# Minibinder substitutions against an SCP2 domain-containing protein

The target was an SCP2 domain-containing protein from Caenorhabditis bovis.

Target sequence: MPSKELSSNFIFGVMRSEIEEGKNEALEKIKGVIEIRITVEGIEKLVFTFDLRSRPGIAKREKLEPKPDAMMTIEDENFVKICSGDLDPVQAFIMRKFVARGDFLLMQNIVAIIGQALRNERRRRREKAAQNPVPEITAHQRAQSVEQH

Starting minibinder: DIEEIESLEELKSFIDEALEDGEKVKVRLDISPEKFELYVEAGDRKARMEKKFKKGDSENDSAVKFLIRLIRLLLEIAEKHPNVKLEINLYYID

Structure prediction before any mutation:
Amino acid sequence: MPSKELSSNFIFGVMRSEIEEGKNEALEKIKGVIEIRITVEGIEKLVFTFDLRSRPGIAKREKLEPKPDAMMTIEDENFVKICSGDLDPVQAFIMRKFVARGDFLLMQNIVAIIGQALRNERRRRREKAAQNPVPEITAHQRAQSVEQH
Amino acid sequence: DIEEIESLEELKSFIDEALEDGEKVKVRLDISPEKFELYVEAGDRKARMEKKFKKGDSENDSAVKFLIRLIRLLLEIAEKHPNVKLEINLYYID
Repeated sequence: MPSKELSSNFIFGVMRSEIEEGKNEALEKIKGVIEIRITVEGIEKLVFTFDLRSRPGIAKREKLEPKPDAMMTIEDENFVKICSGDLDPVQAFIMRKFVARGDFLLMQNIVAIIGQALRNERRRRREKAAQNPVPEITAHQRAQSVEQH
Repeated sequence: DIEEIESLEELKSFIDEALEDGEKVKVRLDISPEKFELYVEAGDRKARMEKKFKKGDSENDSAVKFLIRLIRLLLEIAEKHPNVKLEINLYYID
């Protein structure tokens, strides 16, 4: 049973939306297949693949059967840090914080697009929250509860 | 015959000279947790660079910092010059 509670599962959903929407111009520059295996305490919990050889691309929660151009196996925490920019991927690789083989440029481009997509998703949620103002009744109730003298 | 390159400045000079001569440049950078190896071919000229990483201190490792700068330089060159083909590969097998 896949863990829907992992941060990397949320990241996959955000990136799948970018790929399926087909409006992200940065994806136009990317050709290739990348497979990402997410572990927790060394145990594989999620596998997802981005197939960007065609437009629109394909995002799946499964391994694809020709060998990917890039493959990585990484702990959930470290994948989140790399995508958020809190951990440099070259330094993390040298420190053996993840296993990887293949096309680094593809990996780096994917990580960069994910990072931008996460920032865009955060902005979108702030804008949506601003459309639902706080009810005025709550302000009135708060004022009445203050009876200190 | 293969020229040994030790600095980013030497690498830029090698590539710039080849581009001025109208040569296609092929750059291959192979990275493992133990070292990186760079190979550059332009016509009959070949150059290489190799730097090993220190065990247990990657945050202060000058070779790791050099590699990060090297990758940025190579990306910049390849973006500006269609005659430069760039391949960067990671190799880490348990």

All structures and binding changes described here came from computational prediction, and none was measured.

## p.Leu90Lys

The p.Leu90Lys variant gave a large predicted loss against the starting design. Binder Leu90, on the fourth strand, had packed against target Phe93, Ala100, Phe104 and Met107 and shared a backbone hydrogen bond with Gly102. In a shifted pose, lysine lay against target Phe93 and Ile94, hydrogen-bonded to the Phe93 backbone and approached the like charge of Arg96. A charged side chain probably suited this hydrophobic patch poorly.

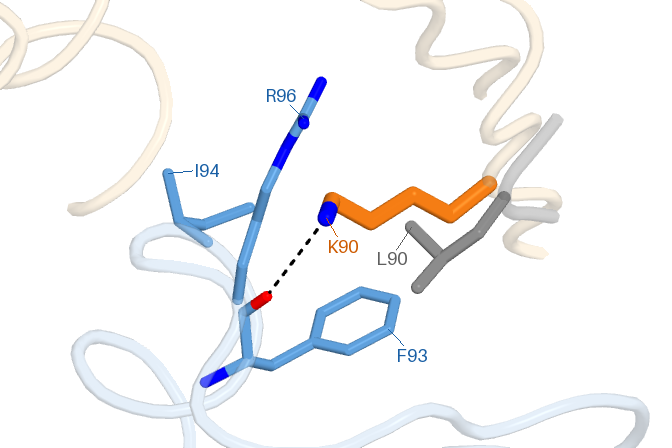
p.Leu90Lys near target Phe93, Ile94 and Arg96, with the old binder overlaid on the new pose, the old side chain gray, the new one orange and target residues blue. Throughout, dashed lines are the polar contacts of just the one model drawn; the text follows the consensus of the predictions, so the two can differ.

## p.Tyr92Phe

With p.Tyr92Phe, computed binding stayed about level, and the starting design remained the running best. Binder Tyr92, in a loop after the fourth strand, had touched target Phe93, Arg96, Phe98 and Val99, with a backbone hydrogen bond to Ala100. Phenylalanine kept everything but the Phe98 contact, suggesting that the hydroxyl contributed little.

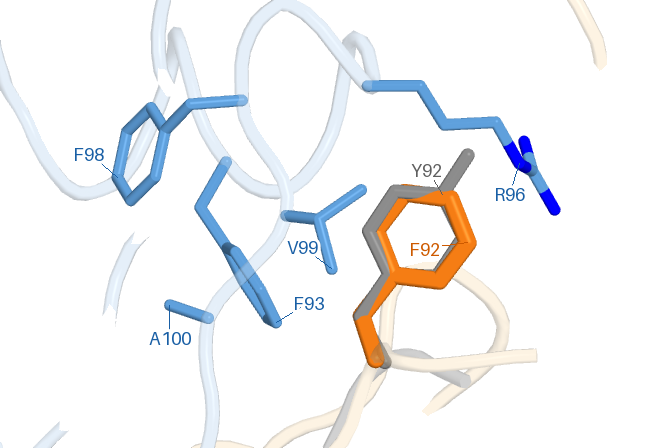
p.Tyr92Phe with target Phe93, Arg96, Phe98, Val99 and Ala100.

## p.Leu90Asp

The p.Leu90Asp substitution was predicted to weaken binding greatly. Aspartate gave up leucine's contacts with target Phe104 and Met107, resting instead on Phe93 and Val99, and backbone hydrogen bonding moved from Gly102 to Ala100 and Arg101. As the pose shifted, binder Glu34 lost its salt bridge to target Arg96. Both signs of charge had now fared badly here, pointing to a need for nonpolar packing.

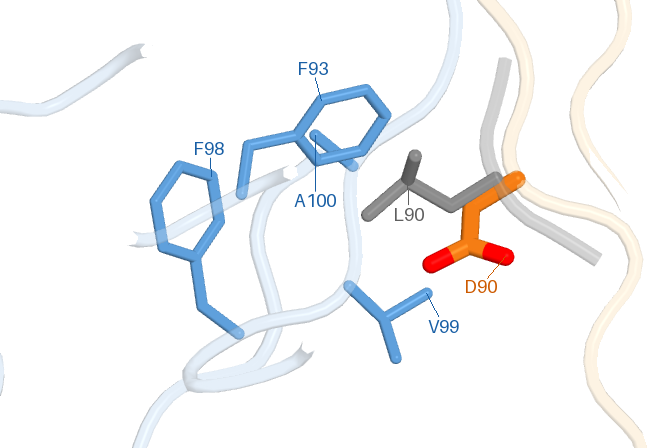
p.Leu90Asp with target Phe93, Phe98, Val99 and Ala100, the old binder overlaid on the new pose.

## p.Phe53Tyr

Computed binding barely moved with p.Phe53Tyr, which was not kept. Either ring at this binder loop position rested against target Ile94, so the hydroxyl seemed to be tolerated. Other contacts lapsed without evident cost, including binder Ser58 with target Met95 and binder Ile68 with target Val90.

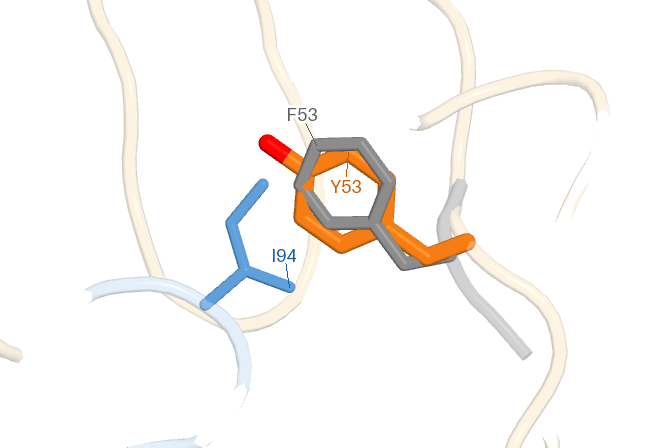
p.Phe53Tyr beside target Ile94.

## p.Ile88Gln

A large predicted loss followed p.Ile88Gln. Binder Ile88, on the fourth strand, had packed against target Phe104 and Leu105 and formed a backbone hydrogen bond with Phe104. Glutamine still reached both residues, as well as Asp103, but the hydrogen bond disappeared. Isoleucine's branched, nonpolar side chain favors strand geometry and may have held the backbone in place better than a flexible amide could.

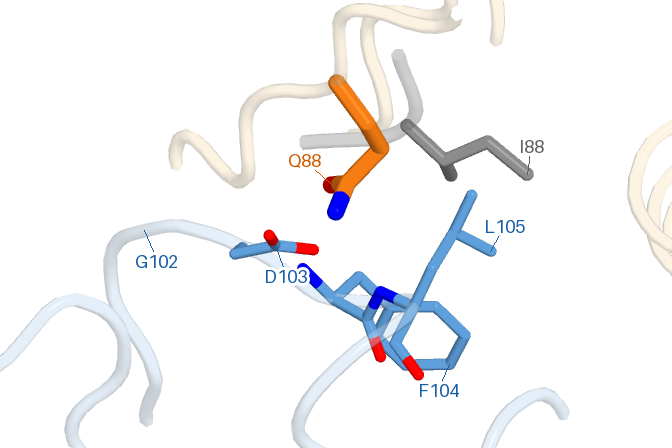
p.Ile88Gln with target Gly102, Asp103, Phe104 and Leu105.

## p.Phe53Trp and p.Ser58Tyr

Together, p.Phe53Trp and p.Ser58Tyr left predicted binding essentially unchanged, and neither was carried forward. Binder Trp53 kept the contact with target Ile94, while Tyr58, also in a binder loop, added Ile94 to serine's contact with Met95. Elsewhere, binder Ile71 parted from target Phe104. The larger rings fitted beside the target helix but brought no net benefit.

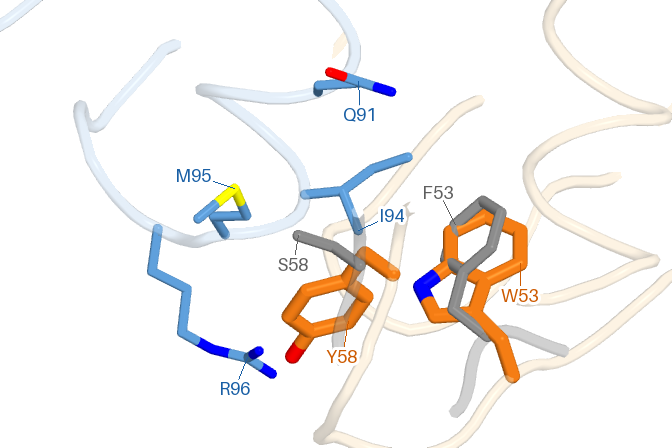
p.Phe53Trp and p.Ser58Tyr with target Gln91, Ile94, Met95 and Arg96.

## p.Ser58Leu and p.Leu90Glu

Computed binding went down sharply when p.Ser58Leu was combined with p.Leu90Glu. Binder Leu58 lost serine's contact with target Met95 and found no lasting replacement. Binder Glu90 touched only target Phe93 and Val99, without the Gly102 hydrogen bond. The pose shifted, separating binder Pro33 and Glu34 from target Arg96. The resemblance to p.Leu90Asp made glutamate the likelier cause, although the substitutions were not tested separately.

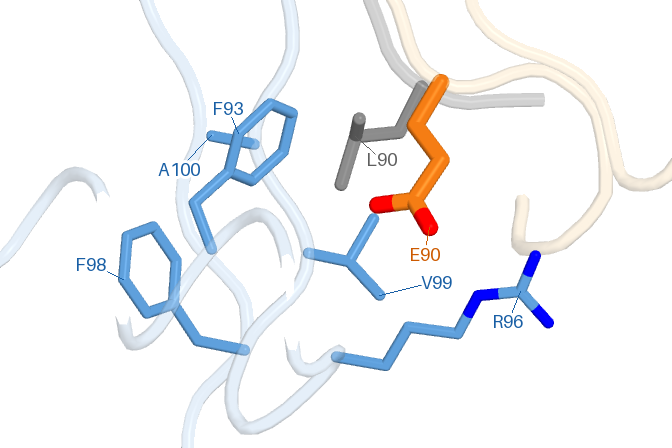
p.Leu90Glu with target Phe93, Arg96, Phe98, Val99 and Ala100, the old binder overlaid on the new pose.

## p.Ile71Val

The p.Ile71Val variant was predicted to bind much more weakly. Binder Ile71, on the second helix, had reached target Phe104, whereas the shorter valine met Val90 instead. Binder Pro33 also lost target Phe93 and Arg96, and the salt bridge from binder Glu34 broke. Isoleucine's extra carbon may have helped seat the helix, though the local contacts did not explain the more distant losses.

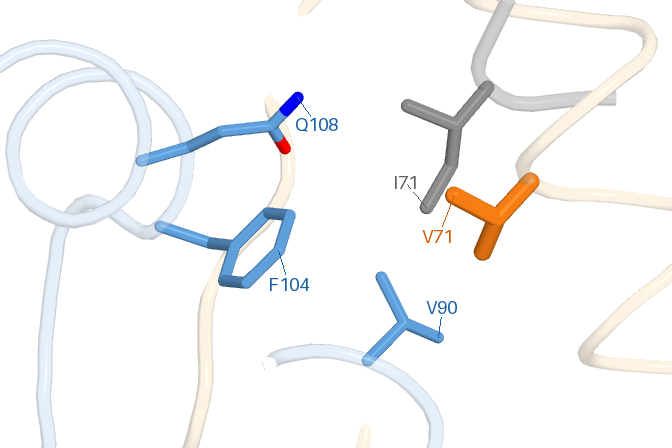
p.Ile71Val with target Val90, Phe104 and Gln108.

## p.Ser32Ala and p.Ile88Arg

Pairing p.Ser32Ala with p.Ile88Arg produced a large predicted loss. Binder residue 32, on the first strand, only grazed target Phe93 and Ile94 as either serine or alanine. Binder Arg88 left target Phe104 and Leu105 for Asp103, and the strand's backbone hydrogen bonds to Phe104 and Gly102 both vanished. Arginine was not tested alone, but the result agreed with p.Ile88Gln in suggesting that a polar side chain here unsettled the strand.

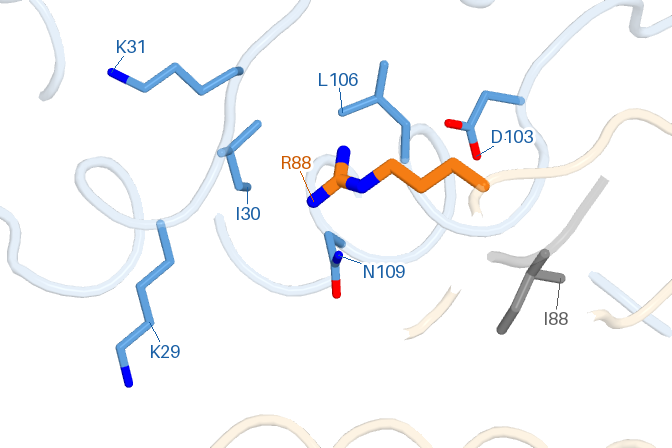
p.Ile88Arg with target residues including Lys31, Asp103, Leu106 and Asn109, the old binder overlaid on the new pose.

## p.Phe53Ile

The p.Phe53Ile substitution made no appreciable difference to computed binding, so the starting design was still the running best. Isoleucine rested on target Ile94 as phenylalanine had. This contact apparently did not need an aromatic ring, and hydrophobic side chains of quite different shapes could supply it.

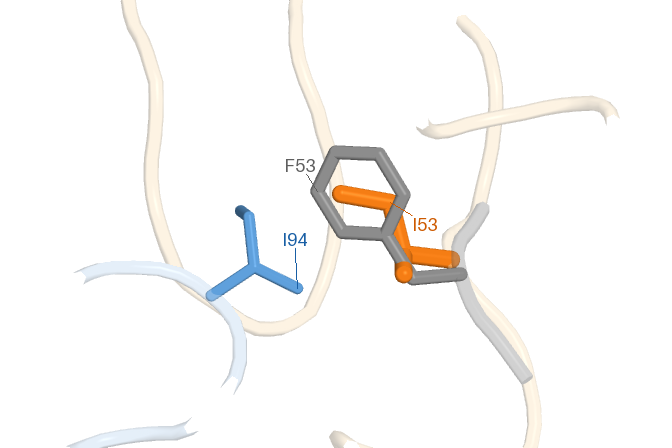
p.Phe53Ile beside target Ile94.

## p.Leu75Ala

The p.Leu75Ala variant gave a predicted gain and became the running best. Binder Leu75, on the second helix, had packed against target Leu105, while alanine made no persistent contact with the target. The contacts alone did not explain the gain. Alanine favors helices, and its small size may have eased crowding near target Leu105, which binder Leu86 and Ile88 also touched.

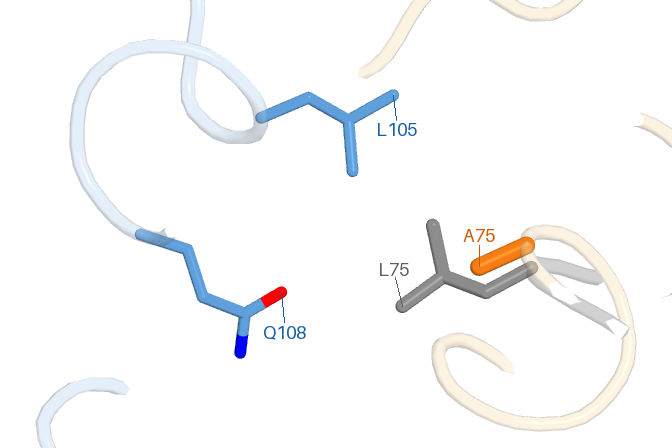
p.Leu75Ala with target Leu105 and Gln108.

## p.Phe53Tyr and p.Leu90Lys

Added to the Ala75 design, p.Phe53Tyr and p.Leu90Lys were predicted to weaken binding substantially. Binder Tyr53 stayed on target Ile94. Binder Lys90 this time retained target Phe93, Ala100 and Phe104 but lost Met107 and the Gly102 hydrogen bond, and the backbone bond from binder Ile88 to target Phe104 went too. Earlier, the tyrosine alone had been neutral and the lysine alone very costly, so lysine was probably responsible.

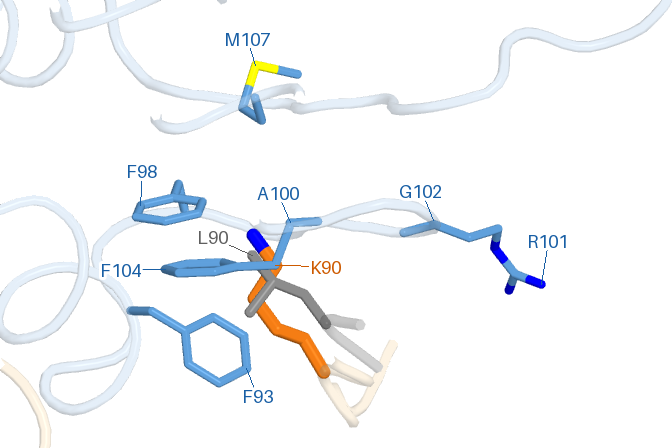
p.Leu90Lys with target residues including Phe93, Ala100, Gly102, Phe104 and Met107.

## p.Pro33Phe

With p.Pro33Phe, computed binding fell far below that of the running best. Binder Pro33, in the loop after the first strand, had nestled against target Phe93, Ile94 and Arg96. Phenylalanine lost Ile94, the neighboring binder Glu34 lost its salt bridge, and binder Tyr92 came away from target Phe93 and Arg96. Proline's compact, rigid ring probably shaped this loop in a way that a bulky aromatic could not.

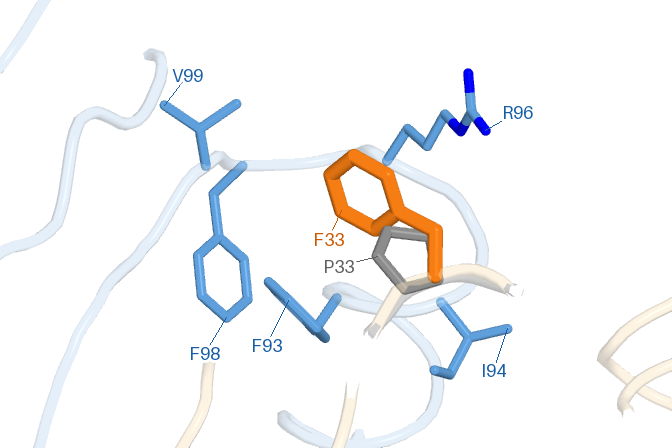
p.Pro33Phe with target Phe93, Ile94, Arg96, Phe98 and Val99.

## p.Tyr92Pro and p.Ile93Val

Computed binding went up with p.Tyr92Pro and p.Ile93Val, and both joined Ala75 in the running best. Binder Tyr92 had touched target Phe93, Arg96 and Val99 and hydrogen-bonded to the Ala100 backbone. Proline traded all of this for packing against Arg101. Binder Val93 brushed target Arg96, where isoleucine had made no stable contact. The contacts offered no clear reason for the gain, and this variant could not divide the credit, though proline may have stiffened the binder's tail.

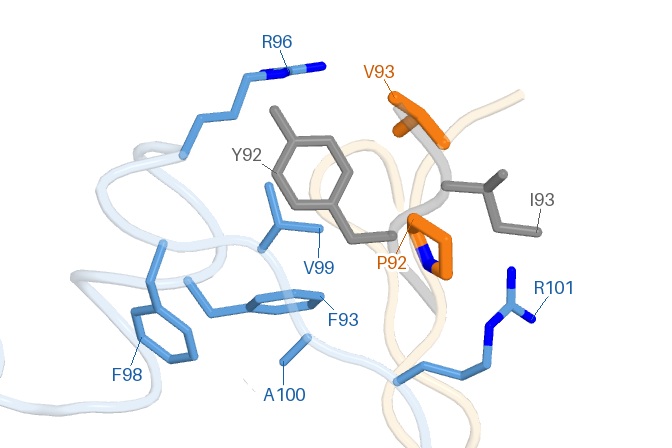
p.Tyr92Pro and p.Ile93Val with target Phe93, Arg96, Phe98, Val99, Ala100 and Arg101.

## p.Leu86Phe and p.Pro92Asp

The combination of p.Leu86Phe and p.Pro92Asp brought a large predicted loss. Binder Leu86, on the fourth strand, had packed against target Leu105, a contact that phenylalanine did not maintain. Binder Asp92 touched target Val99 and replaced proline's packing on Arg101 with a salt bridge. That charge pair did not rescue the variant, whose loss could have come from the bulkier strand residue, the removal of proline or both.

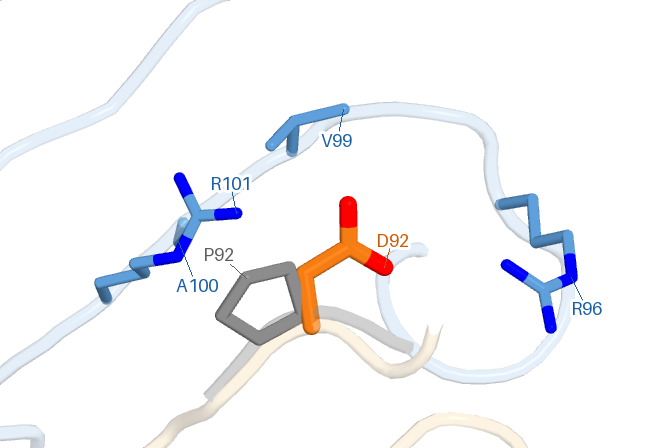
p.Pro92Asp with target Arg96, Val99, Ala100 and Arg101.

## p.Pro92Tyr

Restoring tyrosine with p.Pro92Tyr was predicted to weaken binding, and the running best kept its proline. Binder Tyr92 touched target Val99 instead of Arg101 and did not recover its earlier hydrogen bond to Ala100. Binder Pro33 also lost target Ile94. Because binder Val93 stayed in place, this comparison showed a predicted benefit from proline itself in that setting, perhaps through its restraint of the backbone.

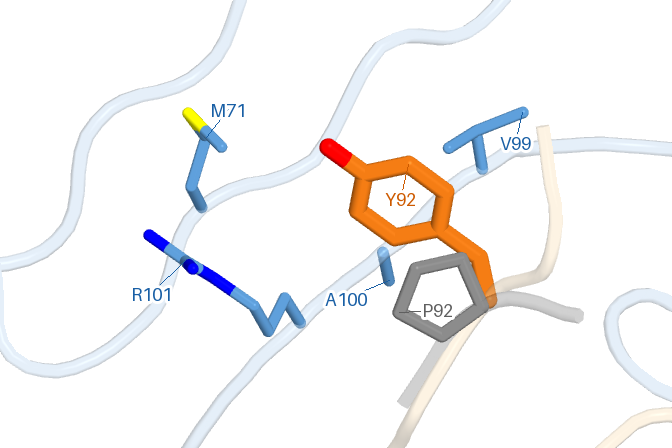
p.Pro92Tyr with target Met71, Val99, Ala100 and Arg101.

## The resulting design

The best design carried p.Leu75Ala, p.Tyr92Pro and p.Ile93Val. It showed a large predicted gain over the start, with a confidently modelled interface.

Final sequence: DIEEIESLEELKSFIDEALEDGEKVKVRLDISPEKFELYVEAGDRKARMEKKFKKGDSENDSAVKFLIRLIRLLAEIAEKHPNVKLEINLYPVD

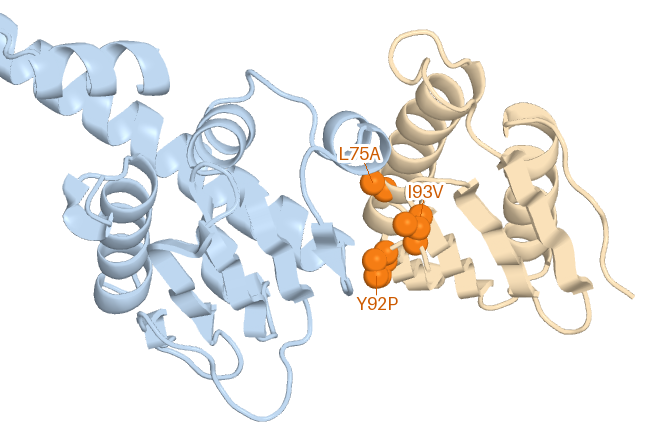
The whole final complex, with the target pale blue, the binder pale orange and side chains that differ from the start as orange spheres.

## What the predictions favored for this target

The predictions favored a binder strand that joined nonpolar packing to backbone hydrogen bonds. Binder Leu90 covered target Phe93, Ala100, Phe104 and Met107 and bonded to Gly102. Binder Ile88 covered target Phe104 and Leu105 and bonded to Phe104. Every variant with a polar or charged residue at either position suffered a large predicted loss.

Around that strand, the predictions favored isoleucine over valine at binder position 71, against target Val90 and Phe104, and a compact proline at binder position 33, beside the salt bridge from Glu34 to target Arg96. Small alanine was preferred at binder position 75, as was proline at 92, against target Arg101, with Val93 alongside. Binder position 53 accepted varied hydrophobic side chains against target Ile94.

The changes to avoid, on these predictions, were charge or polarity at binder positions 88 and 90, shortening at 71, aromatic bulk at 33 and possibly aromatic bulk at 86. Added contacts were no guarantee of progress, since both predicted gains came with smaller side chains that gave contacts up.